# Mutating an antibody Fv against a bacterial HEAT repeat protein

The target is a bacterial HEAT repeat domain-containing protein.

Target sequence: MIRKYDIAGDRKKESPRILLRRRVRELLGSGDLEQVIREIGKIPPRKAISPLISVFYDSDPELRSKAISVFGRIAADLANEDMEAARVVMRRLMWMLNDESGGIGWGAPEAMAEAMACHPRLAEEYVRILLSYIREDGNFLEYEPLRRGALWGIGRLARVYPEMLIELDAARYIRPYLESDDPLSRSLSARALRMLGDKADY

Starting Fv, numbered sequentially along each chain: VH: QVQLVQSGAEVKKPGSSVKVSCKASGGTLRNHAISWVRQAPGQGLEWMGGIIPFFDLTNYAQKFQGRVTITADESTSTAYMELSSLRSEDTAVYYCARDLRRGEKEGFWGQGTLVTVSS VL: DIQMTQSPSSLSASVGDRVTITCRASQSVHGNLNWYQQKPGKAPKLLIYAAKNLDSGVPSRFSGSGSGTDFTLTISSLQPEDFATYYCQQSYDSRKTFGQGTKVEIK

The predicted pose of the binder on its target:
């Protein structure tokens, strides 16, 4: 949004962080996923993370979905460059989910899953944490729209790492959602279980 | 109903450490972010850091990095904040707070602990 | 860390007045903003979470608005018990920050 000029004075100068956030949002809207990944990949990964997270709060669902996908790739690039920096990013997403004072951690479970899908070491370190968000005996997400995000993320990981999820007995924790009052939770859980069953020995 | 009860007031000498406790009753700290906030006399609120006990995950304000240690004991539902190398400007009321998660009714604060740093 | 700047630092008002307090973030915090009320000698009390939602038991004369960088707390008809200091706080970043506070005094 462009600020109006003051009749008597100069335009308010925007910070480099605001300009970068605007640029990332523009790139997300400018082309297909692969083109956007290439263009955002020109930005140092450390600098792209916060702008991408800010788009999880956008009103446009297609823009949010693209931001989450691009986030996964950028987080993986960060992990290849500096694994501890990527862990800091994952912990930021965890804080967004455990501390909702002032807001909702939109996109956080999906973004965790995308980062894991793009980087096997992140998956090894964080898959149990993602699974804990759907377990009533874990760090259960009480807010159903965020829990749907975690279910979606677990399904995403079931496609990429079915053996990892089978070893964790993930199906045990997913199955209760087949009986959820929420139709979307039923659909997401069924999809995740199908991917785990489709990867069993046949 | 959750209540947070903090340890009593303390008087400390410069250079020493203080450890303030925050015990929950009527609920759990395990799955929440537990914050520590201080307020010097006549001043505003200052967030120091927090912990998610379930993950043993801490995060500290830049100003306090290296001087503050936040821990939790799940068996007693108690969080702790330890501040080291105390100075006179650390004189403040120290609060713990259980942060809101979506689906919770309200945020909860302890009664505050006055820590006075003087010779 | 995200800086939060409140305006005004203090104000004087009469019972029945409409009071407006603003809070500006140094970068977007989207809707991740709380408002707290604090009376002398007491712990802060949450009034508004997620920019606009009243906490349990908070009177409807309190309202919050805004998103991004600019937020407003409004008290539609000031009551005697509303004379206090008000703080905004962002929780978008894991390193939370408070505004410096706004003291609301009786005229």
């Amino acid at each position: 949004m462009i600020r109006k000029y003051d009749i008597a004075g100069d335009r308010k100068k925007e910070s480099p962080r605001i300009l970068l956030r605007r640029r990332v949002r523009e790139l997300l809207g400018s082309g297909d996923l692969e083109q956007v990944i290439r263009e955002i990949g020109k930005i140092p990964p450390r600098k792209a993370i916060s702008p991408l997270i800010s788009v999880f709060y956008d009103s446009d669902p297609e823009l949010r979905s693209k931001a989450i996908s691009v986030f996964g790739r950028i987080a993986a690039d960060l992990a290849n460059e500096d694994m501890e920096a990527a862990r800091v990013v994952m912990r930021r997403l965890m804080w967004m989910l455990n501390d909702e004072s002032g807001g909702i951690g939109w996109g956080a479970p999906e973004a965790m899953a995308e980062a894991m899908a793009c980087h096997p070491r992140l998956a090894e370190e964080y898959v149990r944490i993602l699974l804990s968000y759907i377990r009533e005996d874990g760090n259960f997400l009480e807010y159903e729209p965020l829990r749907r995000g975690a279910l979606w993320g677990i399904g995403r990981l079931a496609r990429v790492y079915p053996e990892m999820l089978i070893e964790l007995d993930a199906a045990r924790y997913i199955r209760p959602y087949l009986e959820s009052d929420d139709p979307l939770s039923r659909s997401l859980s069924a999809r995740a279980l199908r991917m785990l069953g489709d990867k069993a020995d046949y | 109903q959750v209540q947070l009860v903090q340890s009593g007031a303390e008087v400390k000498k410069p250079g020493s450490s203080v450890k303030v406790s925050c015990k929950a009753s009527g609920g759990t700290l395990r799955n929440h972010a537990i914050s520590w906030v201080r307020q010097a006399p006549g001043q505003g609120l200052e967030w120091m850091g927090g912990i998610i006990p379930f993950f043993d995950l801490t995060n500290y304000a830049q100003k306090f990095q290296g001087r503050v240690t936040i821990t939790a004991d799940e068996s007693t539902s108690t969080a702790y904040m330890e501040l080291s190398s105390l100075r006179s400007e650390d004189t403040a009321v120290y609060y713990c707070a259980r942060d809101l998660r979506r689906g919770e009714k309200e945020g909860f604060w302890g009664q505050g602990t006055l820590v006075t740093v003087s010779s | 860390d995200i800086q939060m700047t409140q305006s005004p630092s203090s104000l004087s008002a009469s019972v029945g007045d409409r009071v407006t307090i603003t809070c500006r973030a140094s970068q977007s915090v989207h809707g991740n903003l709380n408002w707290y009320q604090q009376k002398p000698g007491k712990a802060p009390k949450l009034l508004i979470y997620a920019a606009k939602n009243l906490d349990s038991g908070v009177p409807s004369r309190f309202s919050g608005s805004g998103s991004g960088t600019d937020f407003t707390l409004t008290i539609s008809s000031l009551q005697p018990e509303d004379f206090a200091t008000y703080y905004c706080q962002q929780s978008y970043d894991s390193r939370k920050t408070f505004g410096q506070g706004t003291k609301v005094e009786i005229k």

All structures here are modelled, and every effect on binding is a computational judgment of the predicted interface, not a measurement.

## VH H32F and VL D55A

The first candidate combines VH H32F with VL D55A and is predicted to bind better than the starting Fv. In CDR-H1, VH Phe32 only grazes the target's Asn98, as the histidine did. VL position 55, in CDR-L2, makes no consistent contact as either aspartate or alanine. The contacts don't explain the gain, and both mutations enter the working design.

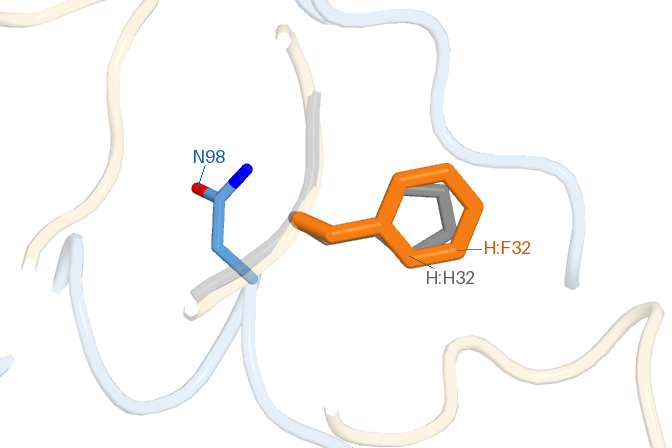
VH H32F beside the target's Asn98, with the old side chain in gray, the new one in orange and target residues in blue. These views use one predicted model apiece and draw its polar contacts as dashes; a bond that most other predictions lack is treated as absent in the text.

## VH D56G and VH G103S

Adding VH D56G and VH G103S is computed to be favorable. VH position 56 stays clear of the target before and after. In CDR-H3, VH Gly103 had no steady contact, whereas the serine hydrogen bonds to the target's Glu142 through both backbone and side chain. A hydroxyl is a natural partner for that carboxylate.

Elsewhere, VH Arg101 gains a salt bridge to the target's Glu100 and VL Ala50 a backbone hydrogen bond to its Ser101, while some packing against target Asn98, Asp99 and Asn139 is lost. The serine plausibly helps, but the mutations are only tested together. Both are kept.

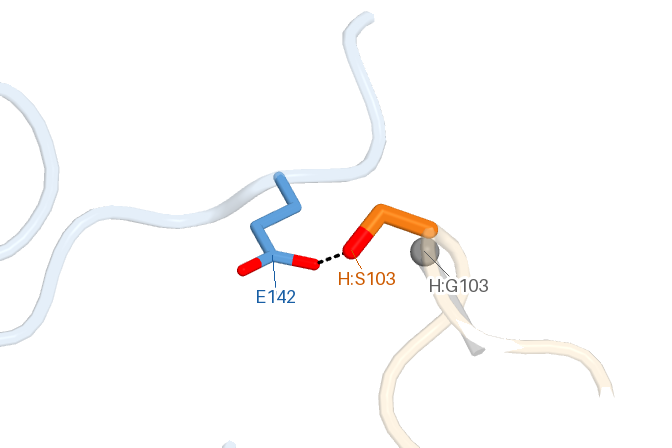
VH G103S with the target's Glu142.

## VH R101H and VL S91T

With VH R101H and VL S91T, the Fv is predicted to bind more weakly than the working design. VH Arg101 reached across a target loop, forming a salt bridge with Glu100 and hydrogen bonding to Asn139 and the Phe140 backbone. Histidine, shorter and mostly neutral, merely rests against the target's Glu142.

In CDR-L3, VL Ser91 hydrogen bonded to the backbone of the target's Gly102. Threonine bonds to target Gly103 instead and packs against Ser101. Losing a positive charge beside an acidic loop is a likely cost, though either mutation could contribute. Neither is kept.

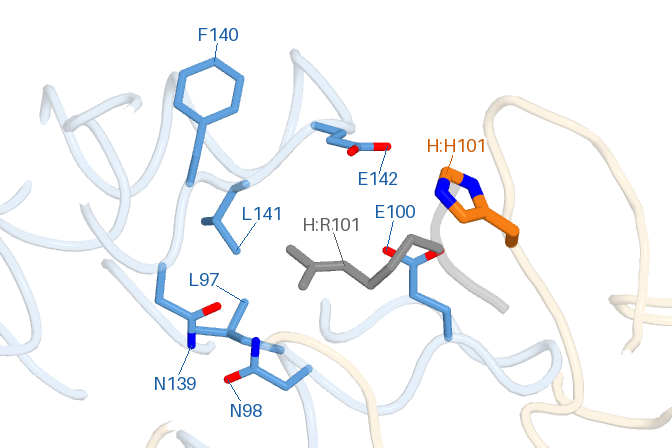
VH R101H among target residues including Glu100, Asn139, Phe140 and Glu142.

## VH L100I and VH S103P

The CDR-H3 pair VH L100I and VH S103P is computed to be unfavorable. Isoleucine still packs against the target's Ser101 but lacks the leucine's backbone hydrogen bond to target Glu100. Proline, with neither a hydroxyl nor a backbone NH, gives up the serine's bonds to the target's Glu142. Both new residues also restrict the backbone, which may hinder the loop's fit. The working design stays as it is.

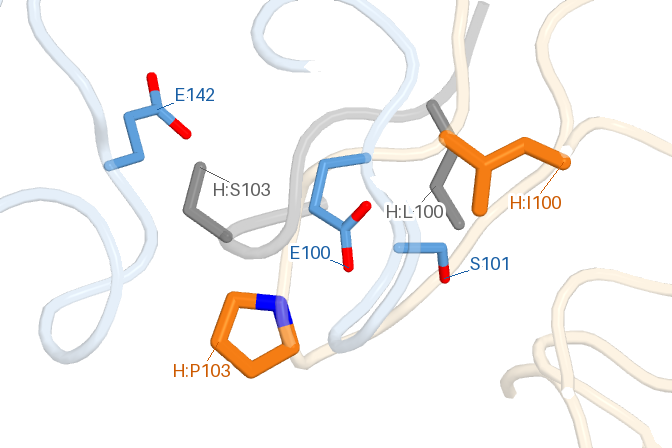
VH L100I and VH S103P with the target's Glu100, Ser101 and Glu142.

## VL H30F and VL S91T

A candidate carrying VL H30F and VL S91T is predicted to bind worse. In CDR-L1, VL His30 packed against the target's Ser54 and Tyr57 and hydrogen bonded to that serine. Phenylalanine preserves the packing, but its ring has no polar atom for the bond.

VL Thr91 loses the bond to the target's Gly102 and only brushes target Asp99 and Ser101. Backbone hydrogen bonds to the target's Glu100, Ser101 and Gly102 also disappear, suggesting a looser hold on this loop. The pair is dropped.

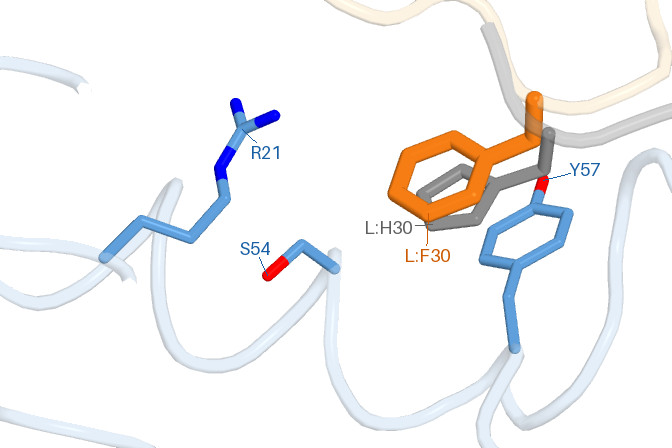
VL H30F with the target's Arg21, Ser54 and Tyr57.

## VH L57M

On its own, VH L57M is computed to be unfavorable. Leucine and methionine at this CDR-H2 position both lie against Arg91, Met94 and Trp95 on a target helix, so the contacts offer no explanation. The more flexible methionine may fit less snugly. Leucine stays.

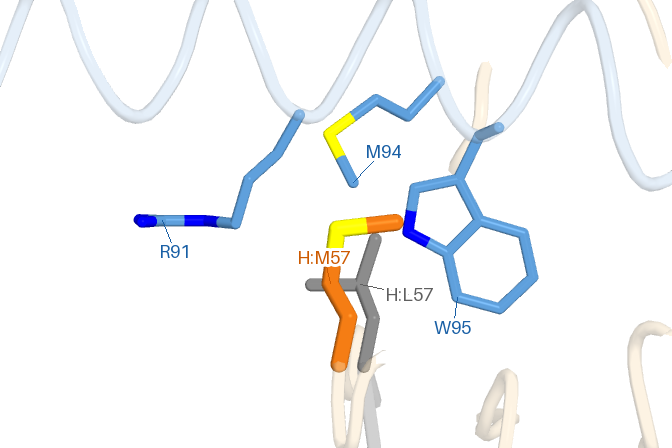
VH L57M against the target's Arg91, Met94 and Trp95.

## VH R101F and VL S91T

Pairing VH R101F with VL S91T gives an Fv predicted to bind more weakly. Neither new residue holds a steady contact. Gone are the arginine's links to the target's Glu100, Asn139 and Phe140, and the serine's bond to target Gly102.

The Fv also shifts on the target, with VH Asn31 losing its bond to target Asn98 and CDR-H2 losing its packing on target Met94 and Ser132. A nonpolar ring seems a poor match for an acidic loop, but VL S91T is never tested alone, so the effects can't be separated. Both mutations are discarded.

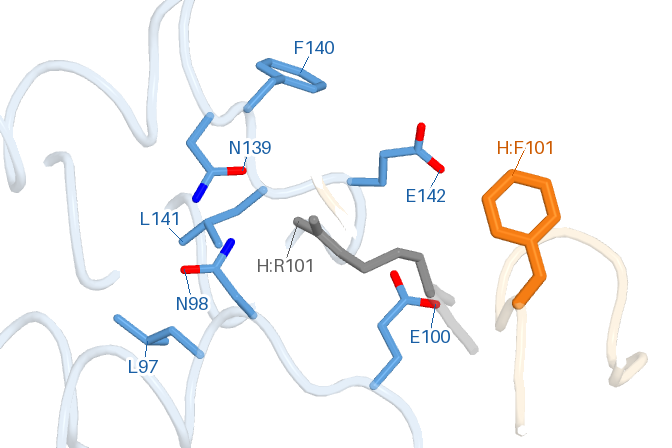
VH R101F among target residues including Glu100, Asn139, Phe140 and Glu142.

## VL Y92E

The single mutation VL Y92E is predicted to bind far worse. VL Tyr92 packed against the target's Tyr57, which glutamate hardly reaches. VL Gln27 also loses its hydrogen bond to the target's Arg21, and backbone bonds to target Glu100 and Ser101 vanish. The broad aromatic ring probably helps seat VL, a job a flexible, charged side chain does poorly. The tyrosine is retained.

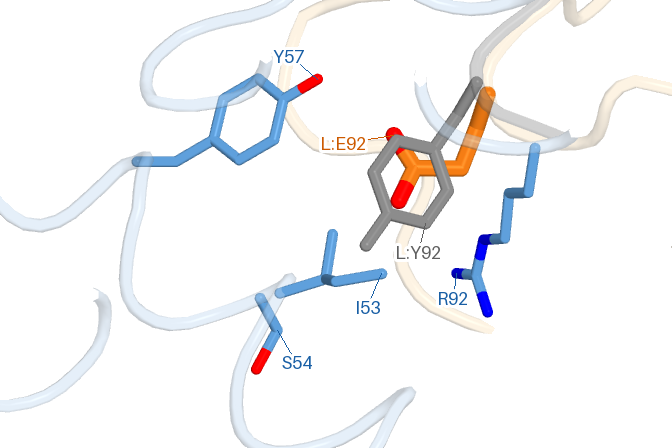
VL Y92E with the target's Ile53, Ser54, Tyr57 and Arg92.

## VH I52V and VL S91F

Together, VH I52V and VL S91F are computed to be strongly unfavorable. Valine is one carbon smaller than isoleucine but still packs against the target's Trp95 and Asn98. At VL position 91, phenylalanine gives up the hydrogen bond to target Gly102 for glancing contact with Asp99, Ser101 and Ile104.

CDR-H3 also loses bonds to the backbone of the target's Glu100 and Phe140. A bulky ring in place of a small polar residue looks like the greater disturbance, although the valine may contribute. Neither mutation carries forward.

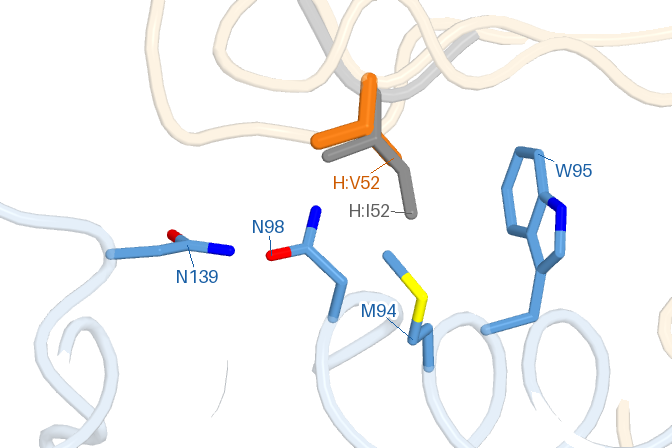
VH I52V with the target's Met94, Trp95, Asn98 and Asn139.

## VH L57I

With VH L57I, the Fv is predicted to bind worse. Isoleucine meets the same target residues as leucine, Arg91, Met94 and Trp95, while the distant bond between VL Ala50 and the target's Ser101 is lost. The contacts give no clear cause. Taken with the methionine result, this suggests that shape matters here as well as hydrophobicity, and leucine remains.

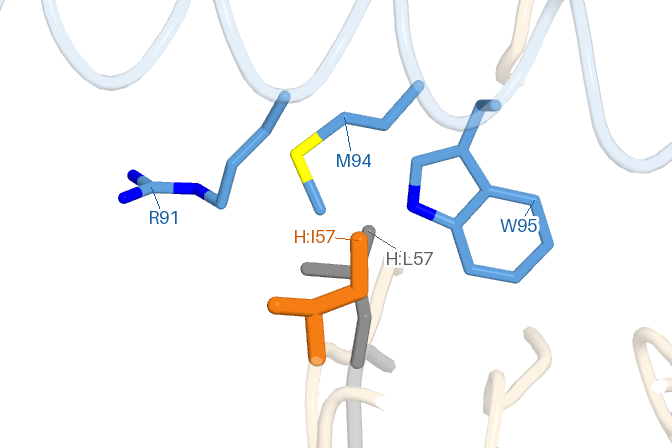
VH L57I against the target's Arg91, Met94 and Trp95.

## VH P53F

The CDR-H2 mutation VH P53F is predicted to bind more tightly. Neither proline nor phenylalanine makes steady contact with the target, so the effect appears indirect. In neighboring CDR-H1, VH Arg30 now packs against the target's Asp137 and hydrogen bonds to the backbone of target Glu136 and Gly138.

In exchange, VH Arg101 lets go of the target's Asn139 and Phe140, and VH Ser103 loses its backbone bond to target Glu142. Swapping proline for a large ring may reposition the adjacent loops. The mutation joins the working design.

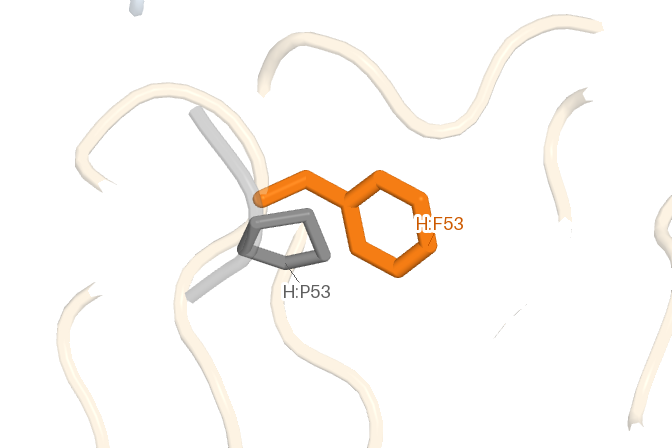
VH P53F, with no target residue close enough to be drawn.

## VH R30Y

Next comes VH R30Y, which is computed to be highly unfavorable. Tyrosine still packs against the target's Asp137 and bonds to its backbone, but loses the arginine's bonds to target Glu136 and Gly138. Next door, VH Asn31 loses its hydrogen bonds to the target's Asn98, Phe140 and Glu142.

CDR-H3 regains bonds to target Phe140 and Glu142, apparently not enough to compensate. Arginine's reach, charge and ability to donate hydrogen bonds probably suit this acidic loop better, and it stays.

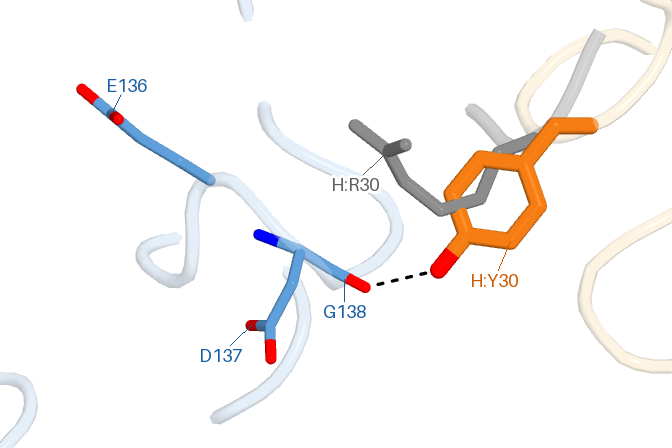
VH R30Y with the target's Glu136, Asp137 and Gly138.

## VH F55L

A candidate with VH F55L is predicted to bind much more weakly. VH Phe55 spanned the target's Met94, Ile129, Tyr133 and Asn139, and the smaller leucine reaches only Met94 and Ile129. VH Asn31 again loses its bonds to target Asn98, Phe140 and Glu142, though VH Ser103 gains one to Glu142. This largely hydrophobic site seems to need the ring's full breadth, so phenylalanine is kept.

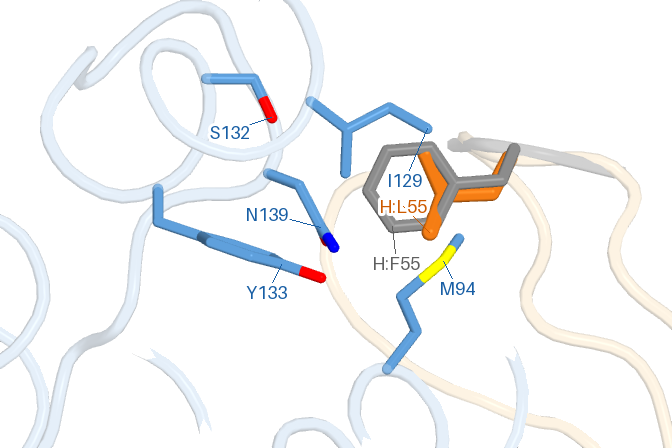
VH F55L with the target's Met94, Ile129, Ser132, Tyr133 and Asn139.

## VH I52L and VH L57R

Combining VH I52L with VH L57R is computed to be very unfavorable. The candidate has no reliable modelled placement on the target, so its contacts can't be read. The original residues both packed against the target's Trp95. An arginine would bring charge to that nonpolar patch, close to the target's own Arg91, and leucine would alter the packing at VH position 52. Either could be responsible, and neither is adopted.

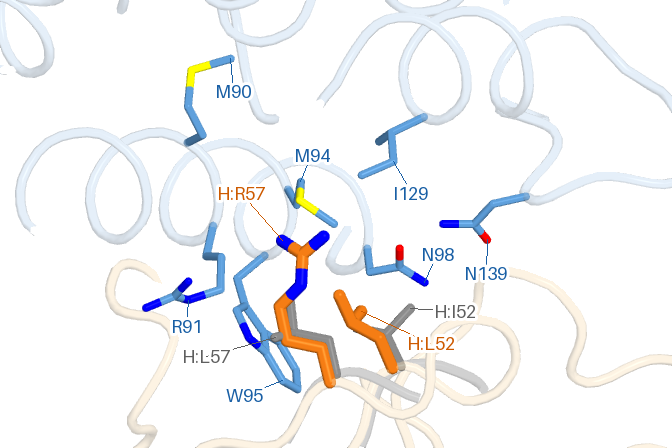
VH L57R and VH I52L laid onto the earlier design's pose, with target residues including Arg91, Met94, Trp95 and Asn98.

## What this target wants from a binder

The best design overall carries VH H32F, P53F, D56G and G103S, plus VL D55A. It is predicted to bind far better than the starting Fv, with a confidently modelled interface.

Final Fv: VH: QVQLVQSGAEVKKPGSSVKVSCKASGGTLRNFAISWVRQAPGQGLEWMGGIIFFFGLTNYAQKFQGRVTITADESTSTAYMELSSLRSEDTAVYYCARDLRRSEKEGFWGQGTLVTVSS VL: DIQMTQSPSSLSASVGDRVTITCRASQSVHGNLNWYQQKPGKAPKLLIYAAKNLASGVPSRFSGSGSGTDFTLTISSLQPEDFATYYCQQSYDSRKTFGQGTKVEIK

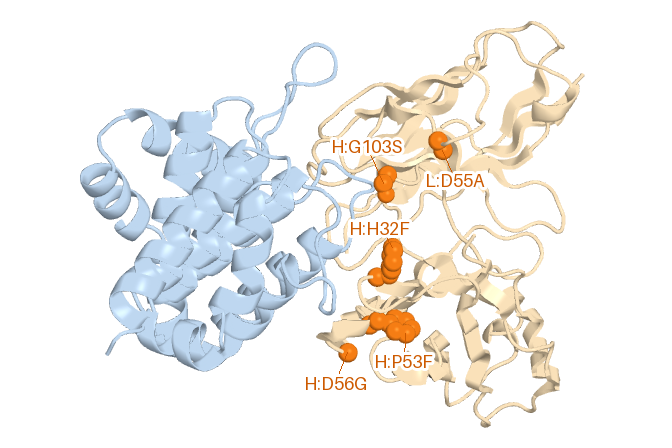
The final complex, with the target in pale blue, the binder in pale orange and side chains that differ from the start as orange spheres.

None of the mutated residues makes steady target contact in the final model, so the gains may come from how they position the residues that do.

On the target's helices, the predictions favor closely fitted hydrophobic and aromatic side chains. VH Ile52 and VH Leu57 cover the patch around the target's Trp95, VH Phe55 spans target Met94, Ile129 and Tyr133, and VL Tyr92 lies against target Tyr57. The clearest preferences are for leucine at VH 57 and aromatic rings at VH 55 and VL 92.

On the target's acidic loops, they favor positive charge and hydrogen bond donors. VH Arg30 holds the backbone of target Glu136 and Gly138, and VH Asn31 bonds to target Asn98, Phe140 and Glu142. VH Arg101 pairs with target Glu142 and VL Lys96 with target Asp99, while the small, polar VL Ser91 bonds to target Ser101. Support for VH Arg101 and VL Ser91 comes only from paired mutations, and VL Lys96 is untested.

The predictions argue against trading those aromatic rings for smaller or charged side chains, replacing the loop-facing arginines with rings, enlarging VL Ser91, or treating similar hydrophobic residues as interchangeable at VH 57.